# Mutating a minibinder against a DUF2750 protein

The target is a DUF2750 domain-containing protein from Candidatus Paracaedibacteraceae.

Target sequence: MNSELDLEKEFNGRALKFIEEAVATEKIYVLVQDKMCVQTESLEFTREDDEPLDTIPLWTESYVENAKTWAEDYATLEEMPVSYLIEEFLPEIEEGYCSVGLNWDQDGIGRELPPFHLVQLLVKQVKEGKITEKDLDISEE

Starting binder: RRSSERRKLAFLAAMLMQKLREAKSIDEQERVIDEFFEENDPETAIAVARIVLRRHRGGPFAEVPAYMLEKMEEAAQ

Computed backbone of the complex, before any changes:
Amino acid sequence: MNSELDLEKEFNGRALKFIEEAVATEKIYVLVQDKMCVQTESLEFTREDDEPLDTIPLWTESYVENAKTWAEDYATLEEMPVSYLIEEFLPEIEEGYCSVGLNWDQDGIGRELPPFHLVQLLVKQVKEGKITEKDLDISEE
Amino acid sequence: RRSSERRKLAFLAAMLMQKLREAKSIDEQERVIDEFFEENDPETAIAVARIVLRRHRGGPFAEVPAYMLEKMEEAAQ
């Protein structure tokens, strides 16, 4: 009956699958509304003034149906090459104090990471191919 | 900064939304919401409800947002 622990493992599992699948397929998907990436408030990270960061959710191919269900008619999926994600997108939003959501479920809930942390794990996946839950760990303040 | 407090709210929100999705009727959804507000202190329940409302895009039981707002107002008094 460890519902919270089971959810944490599910969230982490989908985040690990994001990294594996992004590298394998070389593409990810983002929701777009009015020519802007959909953002929502972070459920994991705050700024120094205790206001939540913004979060941009991202999906890989196996999870695009979750994105479609969550977005309904408000936004559309658009494909992004992983090379662009690593080299341009993630560095830009790191400067904007955003986190990224990884393969969230149909309710818009799941794991988040800081953008440079995701870059590091994507590079590690390319080089080694073995990312585990420990690699998702972040120091807490 | 990663916030353990917000993560706990996210887990509660995920559990509440799962129960709401599994409910078979509007009456059952209202009972799920009633129990949630009874089982948690008011400040926690309000915070989780706000998360659920912001993340809820609709569904087979469109009356959930109105009932949730009503319970939030009651808890805030």
């Amino acid at each position: 009956m460890n519902s919270e622990l089971d959810l944490e493992k599910e969230f982490n599992g989908r985040a690990l699958k994001f990294i594996e699948e992004a590298v394998a397929t070389e593409k990810i998907y983002v929701l777009v509304q009015d020519k802007m990436c959909v953002q929502t408030e972070s459920l994991e990270f705050t700024r120094e003034d205790d206001e939540p960061l913004d979060t941009i959710p991202l999906w890989t191919e196996s999870y695009v149906e979750n994105a479609k269900t969550w977005a309904e008619d408000y936004a559309t999926l658009e494909e992004m090459p992983v090379s662009y994600l690593i080299e341009e997108f993630l560095p830009e939003i790191e400067e904007g104090y955003c986190s990224v959501g990884l393969n969230w479920d149909q309710d818009g809930i799941g794991r988040e990471l800081p953008p440079f942390h995701l870059v590091q794990l994507l590079v590690k996946q390319v080089k080694e191919g073995k990312i585990t839950e420990k690699d998702l760990d972040i120091s807490e303040e | 900064r990663r916030s353990s407090e917000r993560r706990k709210l996210a887990f509660l929100a995920a559990m509440l939304m799962q129960k709401l999705r599994e409910a078979k009727s509007i009456d059952e959804q209202e009972r799920v919401i009633d129990e949630f507000f009874e089982e948690n202190d008011p400040e926690t329940a309000i915070a989780v409800a706000r998360i659920v409302l912001r993340r809820h895009r609709g569904g087979p039981f469109a009356e959930v947002p109105a009932y949730m707002l009503e319970k939030m107002e009651e808890a805030a008094q």

Every structure and binding outcome here is a computer prediction, and none has been measured in the lab.

## 1. R21→S and R57→G

The binder's R21 touches the target's Q106 and forms a salt bridge with D107, while R57 rests against the target's W70 and Y74. Predicted affinity is lower, and the starting design remains the current lead. The mutant has no reliable docking position, perhaps because two long contacting side chains disappear at once.

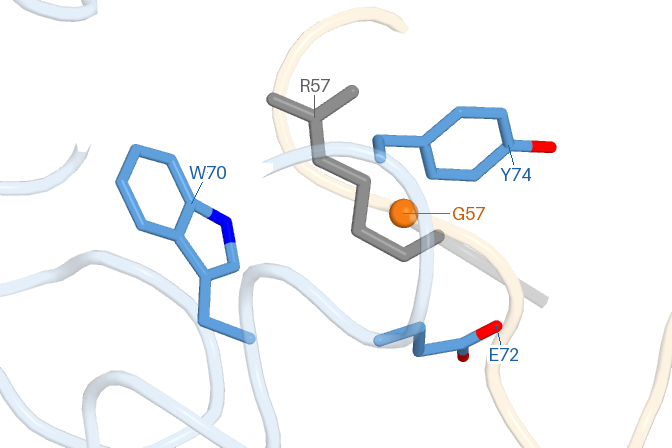
R57→G near the target's W70, E72 and Y74, with the old side chain gray, the new one orange and target residues blue. The close-ups each come from a single predicted structure, whose polar contacts are dashed; the discussion ignores those that don't recur across predictions.

## 2. F11→I and P60→K

F11, in the binder's first helix, meets the target's E4, L7, E8 and F11. P60, in a loop, has no lasting contact. Predicted affinity is higher, so both mutations enter the current lead. Isoleucine keeps all those partners but E8, and lysine finds none. The smaller hydrophobe may fit better, but either mutation could be responsible.

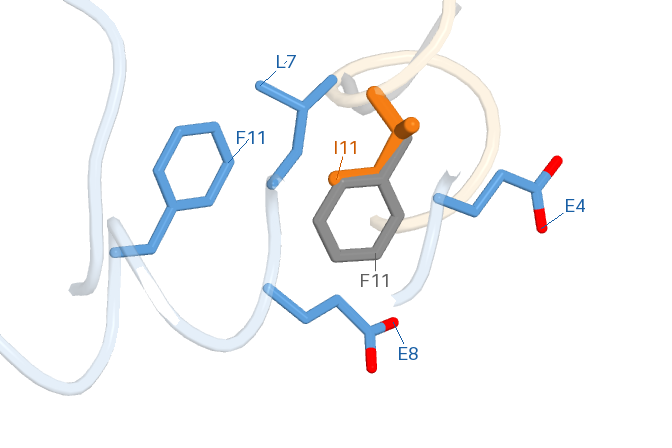
F11→I beside the target's E4, L7, E8 and F11.

## 3. S3→T and I11→L

The binder's S3 makes a backbone hydrogen bond with the target's E44, and I11 touches the target's E4, L7 and F11. This mutant has much lower predicted affinity. Leucine keeps the same neighbors, but threonine only grazes the target, and the binder's R7 loses its backbone bond to the target's L43. Disrupted backbone pairing is a plausible cause.

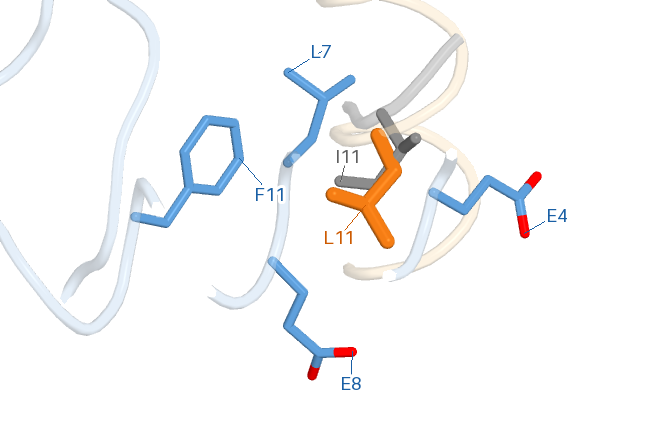
I11→L beside the target's E4, L7, E8 and F11.

## 4. R1→F and Q18→L

The binder's R1 pairs backbone to backbone with the target's T46, and Q18 hydrogen-bonds to the target's N2. Predicted affinity is far lower. With two polar residues turned hydrophobic, the binder's placement becomes too uncertain to say which matters.

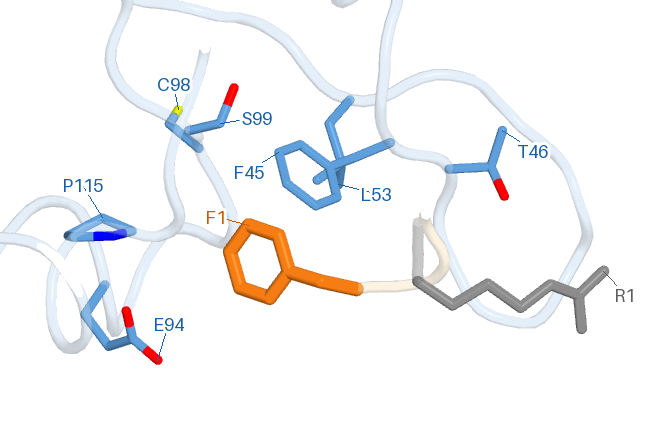
R1→F with the target's F45, T46 and surrounding residues.

## 5. M17→F and I51→L

M17 lies against the target's D107 and I109, and I51, in the binder's third helix, against the target's L43. Predicted affinity is essentially unchanged, and neither mutation is kept. Both replacements retain their partners, suggesting some tolerance for hydrophobic swaps.

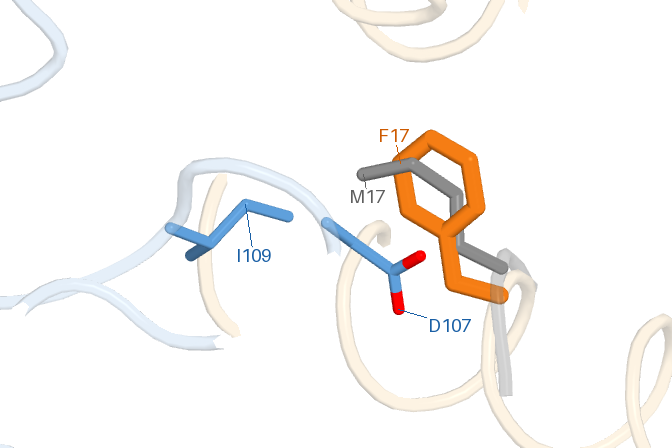
M17→F next to the target's D107 and I109.

## 6. S3→K and M15→Y

The binder's S3 bonds to the backbone of the target's E44, and M15 touches the target's L7. The pair gives much lower predicted affinity. Both new residues make only glancing contact. The binder also loses R1's backbone bond and the salt bridges from R2 and R6, so its N-terminal grip probably loosens.

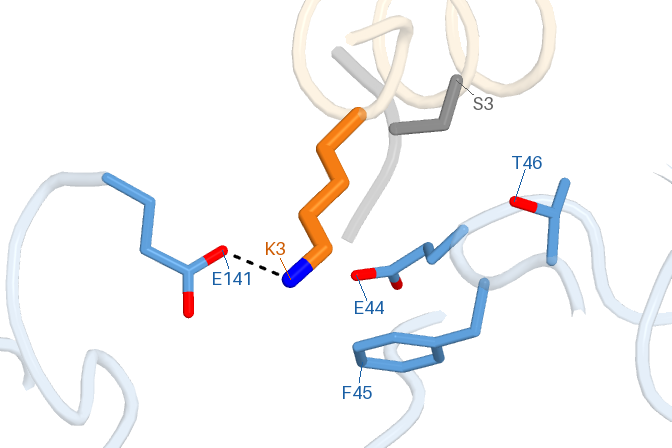
S3→K near the target's E44, F45, T46 and E141.

## 7. A14→F

A14, in the binder's first helix, sits against the target's I109. With phenylalanine, predicted affinity is far lower. The ring reaches the target's F11 as well as I109, but the binder's I11 loses contact with that same F11. The extra bulk seems to crowd out its neighbor.

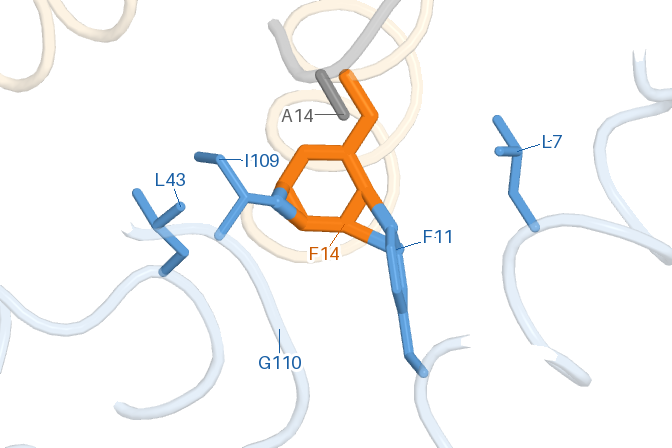
A14→F among the target's L7, F11, L43, I109 and G110.

## 8. R2→V

The binder's R2 forms a salt bridge with the target's E44 and leans on F45, close to the like-charged R111. Predicted affinity is lower for this mutant. Valine touches the target's F45 and I138 but cannot pair with E44, and the binder's R6 salt bridge and R7 backbone bond also go. Arginine's attraction to E44 apparently outweighs any repulsion.

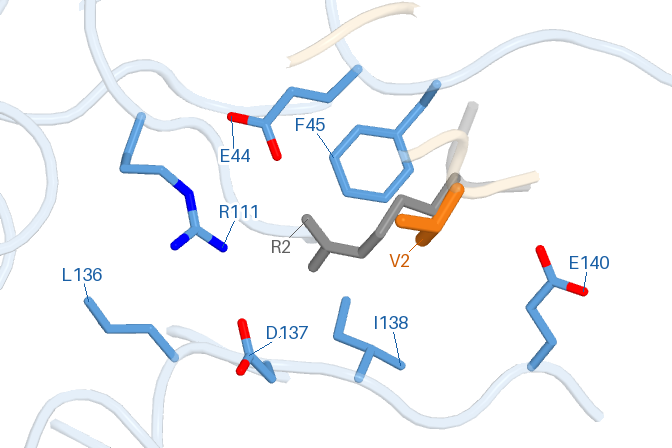
R2→V near the target's E44, F45, R111 and I138.

## 9. R2→A

The same binder arginine, paired with the target's E44, now shrinks to alanine. Again, predicted affinity is lower. Alanine touches only the target's F45, and R6 and R7 lose the same bonds as with valine. The shared pattern suggests that R2 helps position this whole stretch of the binder.

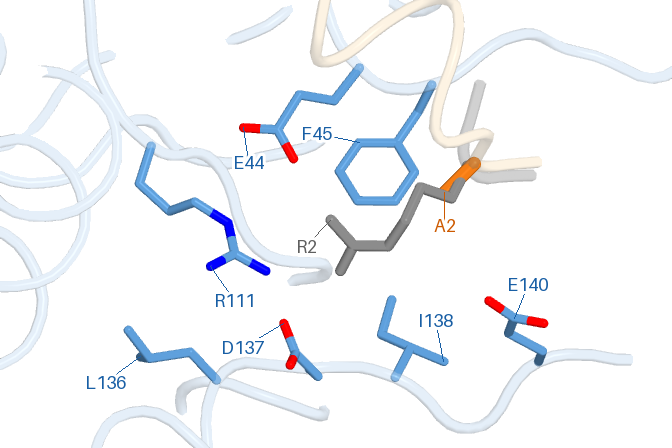
R2→A near the target's E44, F45 and R111.

## 10. R7→N and R57→H

The binder's R7 bonds to the backbone of the target's L43 and lies against R111, while R57 touches the target's W70. Together the mutations give lower predicted affinity. Asparagine keeps the backbone bond, and histidine touches both W70 and Y74. The binder's I11 slips off the target's F11, but the contacts offer no clear explanation.

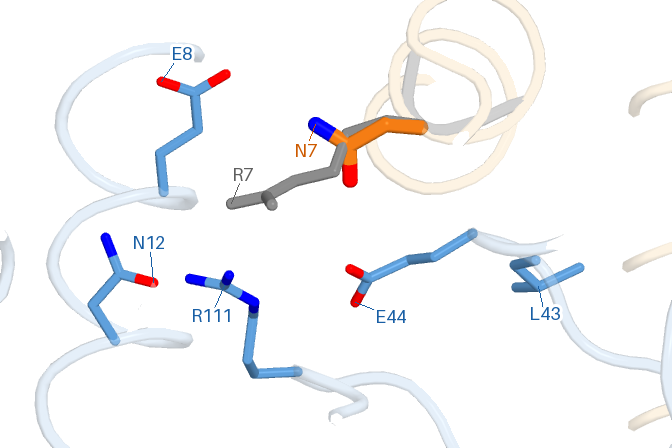
R7→N near the target's E8, N12, L43, E44 and R111.

## 11. M17→F and R57→I

The binder's M17 contacts the target's D107 and I109, and R57 contacts the target's W70. Predicted affinity is higher, making this the current lead. Phenylalanine keeps methionine's partners, isoleucine nestles against W70 and A71, and the binder's R2 gains a bond to the backbone of the target's L136.

A compact hydrophobe plausibly suits the tryptophan surface. M17→F made little difference alongside I51→L, which hints at R57→I as the cause without isolating it.

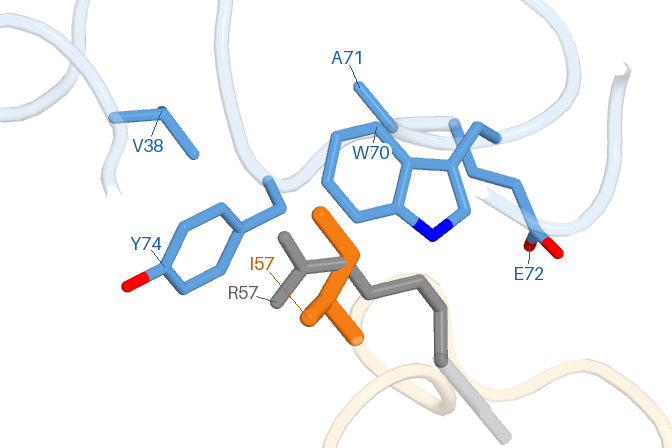
R57→I beside the target's V38, W70, A71, E72 and Y74.

## 12. R7→Q and R54→K

In the current lead, R7 bonds to the backbone of the target's L43, touches E44 and forms a salt bridge with D137. The binder's R54 pairs with the target's E41. The result is lower predicted affinity. Lysine preserves the E41 salt bridge, whereas glutamine keeps only the E44 contact, making position 7 the likelier cause.

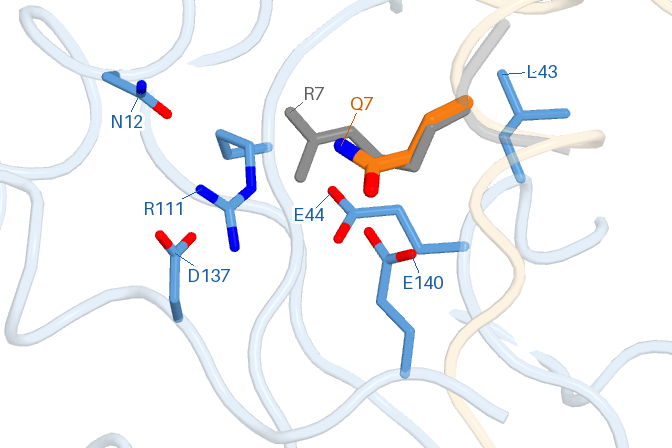
R7→Q near the target's L43, E44, R111 and D137.

## 13. F17→M and R55→H

The binder's F17 covers the target's D107 and I109. R55 is extensively engaged, hydrogen-bonding with the target's T40, E41, W70 and G108 and touching L43, W104 and I109. Predicted affinity comes out lower. Histidine retains much of this network but loses the T40 bond, and neither new residue reaches I109. Leaving that hydrophobic side chain less covered may contribute.

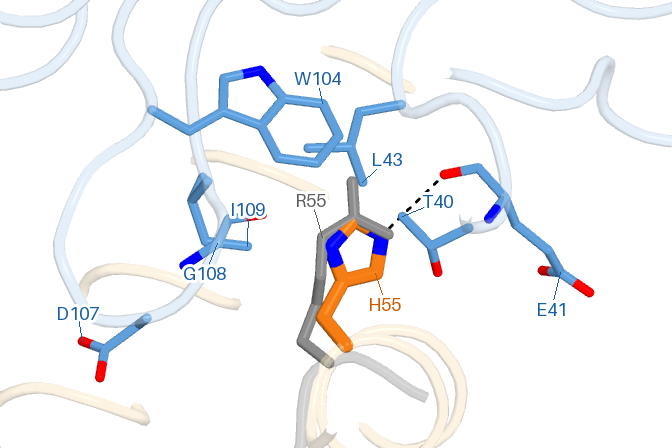
R55→H among the target's T40, E41, L43, W104, G108 and I109.

## 14. G58→Q

G58, in the loop after the binder's third helix, just brushes the target's W70, A71 and E72. Glutamine makes predicted affinity much lower. It finds no stable partner, and the binder's A14 loses the target's I109. The loop may need glycine's small size or backbone flexibility.

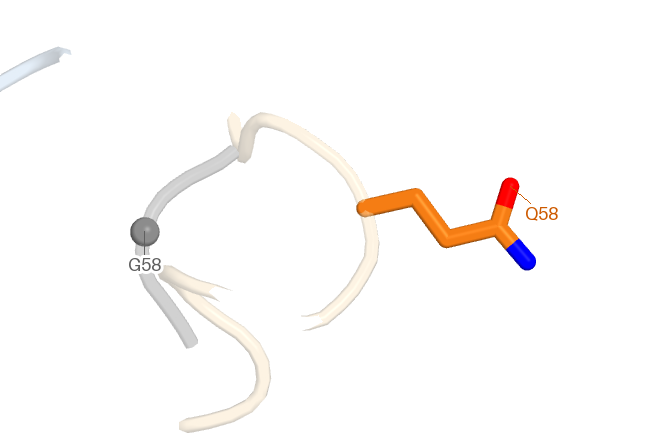
G58→Q, with the old binder laid onto the new pose and no target residue close enough to draw.

## 15. K60→N and F61→N

The binder's K60 now forms a salt bridge with the target's D107 and bonds to the Q106 backbone, while F61 skims D107. Predicted affinity stays about level, and the current lead stands. N60 hydrogen-bonds to the target's E72 instead, and N61 has no regular partner. One polar contact may be substituting for another.

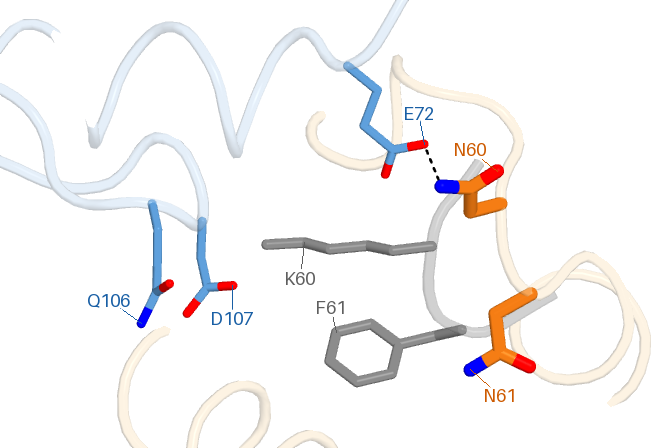
K60→N and F61→N near the target's E72, Q106 and D107.

## 16. E22→H and R55→V

The binder's E22 has no persistent target contact, while R55 reaches from the target's T40 and E41 across to G108 and I109. Predicted affinity is far lower, and no dependable bound structure emerges. Valine lacks arginine's reach and side-chain hydrogen bonding, a likely reason, although E22→H could also contribute.

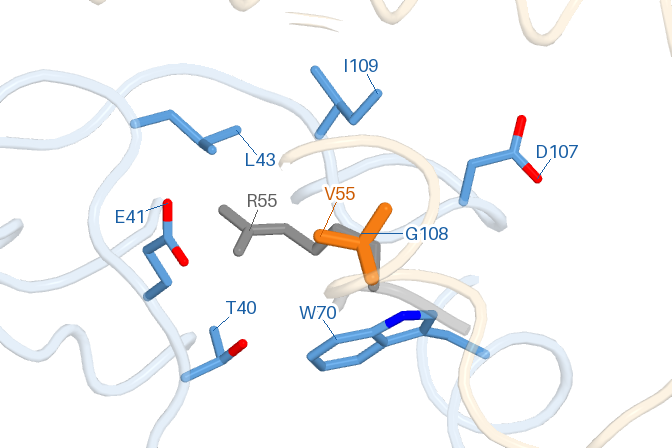
R55→V near the target's T40, E41, L43, W70, G108 and I109.

## 17. R50→Y

R50, in the binder's third helix, has no consistent partner on the target. Tyrosine leaves predicted affinity lower. It hydrogen-bonds to the target's E41, but the binder's R6 loses its salt bridge to that glutamate and R54 stops nestling against it. The new bond appears to displace more useful contacts.

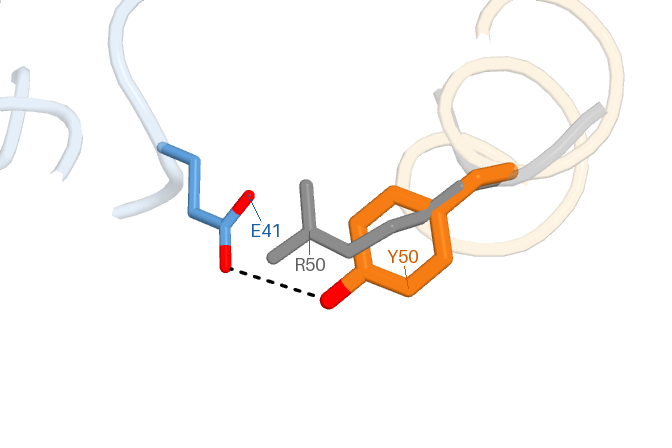
R50→Y beside the target's E41.

## 18. R54→E

The binder's R54 rests against the target's E41 and forms a salt bridge with it. With the charge reversed, predicted affinity is higher, and this mutant becomes the current lead. Glutamate touches the target's T40 and E41 and hydrogen-bonds to the E41 backbone. The binder's R50 now joins R6 in pairing with E41, so the mutation may relieve a crowd of positive charges while keeping that acid partnered.

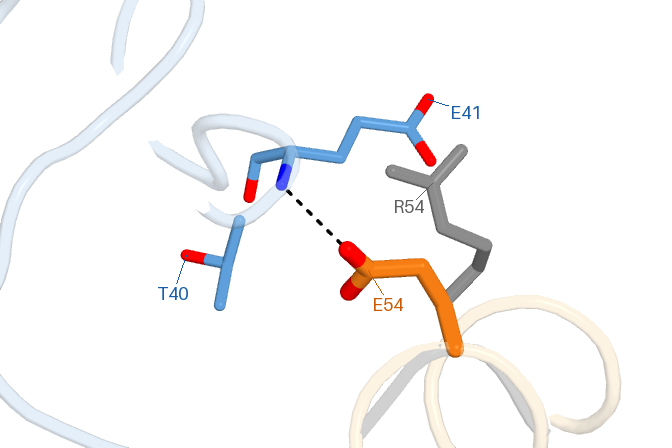
R54→E beside the target's T40 and E41.

## What this target wants

The best design carries F11→I, M17→F, R54→E, R57→I and P60→K, and its predicted affinity is much higher than the starting binder's.

Final binder: RRSSERRKLAILAAMLFQKLREAKSIDEQERVIDEFFEENDPETAIAVARIVLERHIGGKFAEVPAYMLEKMEEAAQ

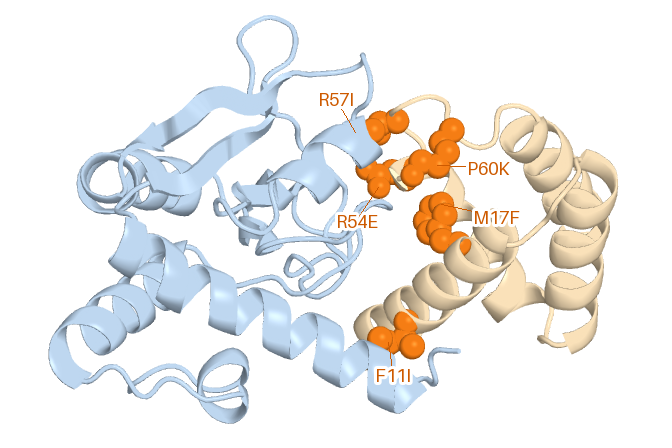
The final complex, with the target pale blue, the binder pale orange and side chains that differ from the start as orange spheres.

The predictions favor backbone pairing from the binder's R1, S3 and R7 to the target's T46, E44 and L43. Around it they favor arginines facing target acids: R2 at E44 and D137, R7 at D137, R6 and R50 at E41, and R21 at D107. They also favor the long, hydrogen-bonding R55 spanning the target's loops, with glutamate beside it at 54.

Hydrophobic contacts complete the modelled interface. The binder's I11 meets the target's L7 and F11, A10 and I51 meet L43, A14 and F17 meet I109, and I57 meets W70. Many of these preferences rest on paired mutations and remain tentative.

The predictions argue against bulk at binder positions 14 and 58, small hydrophobes at 2, tyrosine at 50 and, less certainly, replacing S3 or shortening R7 or R55. They favor judging each new contact by what it does to its neighbors.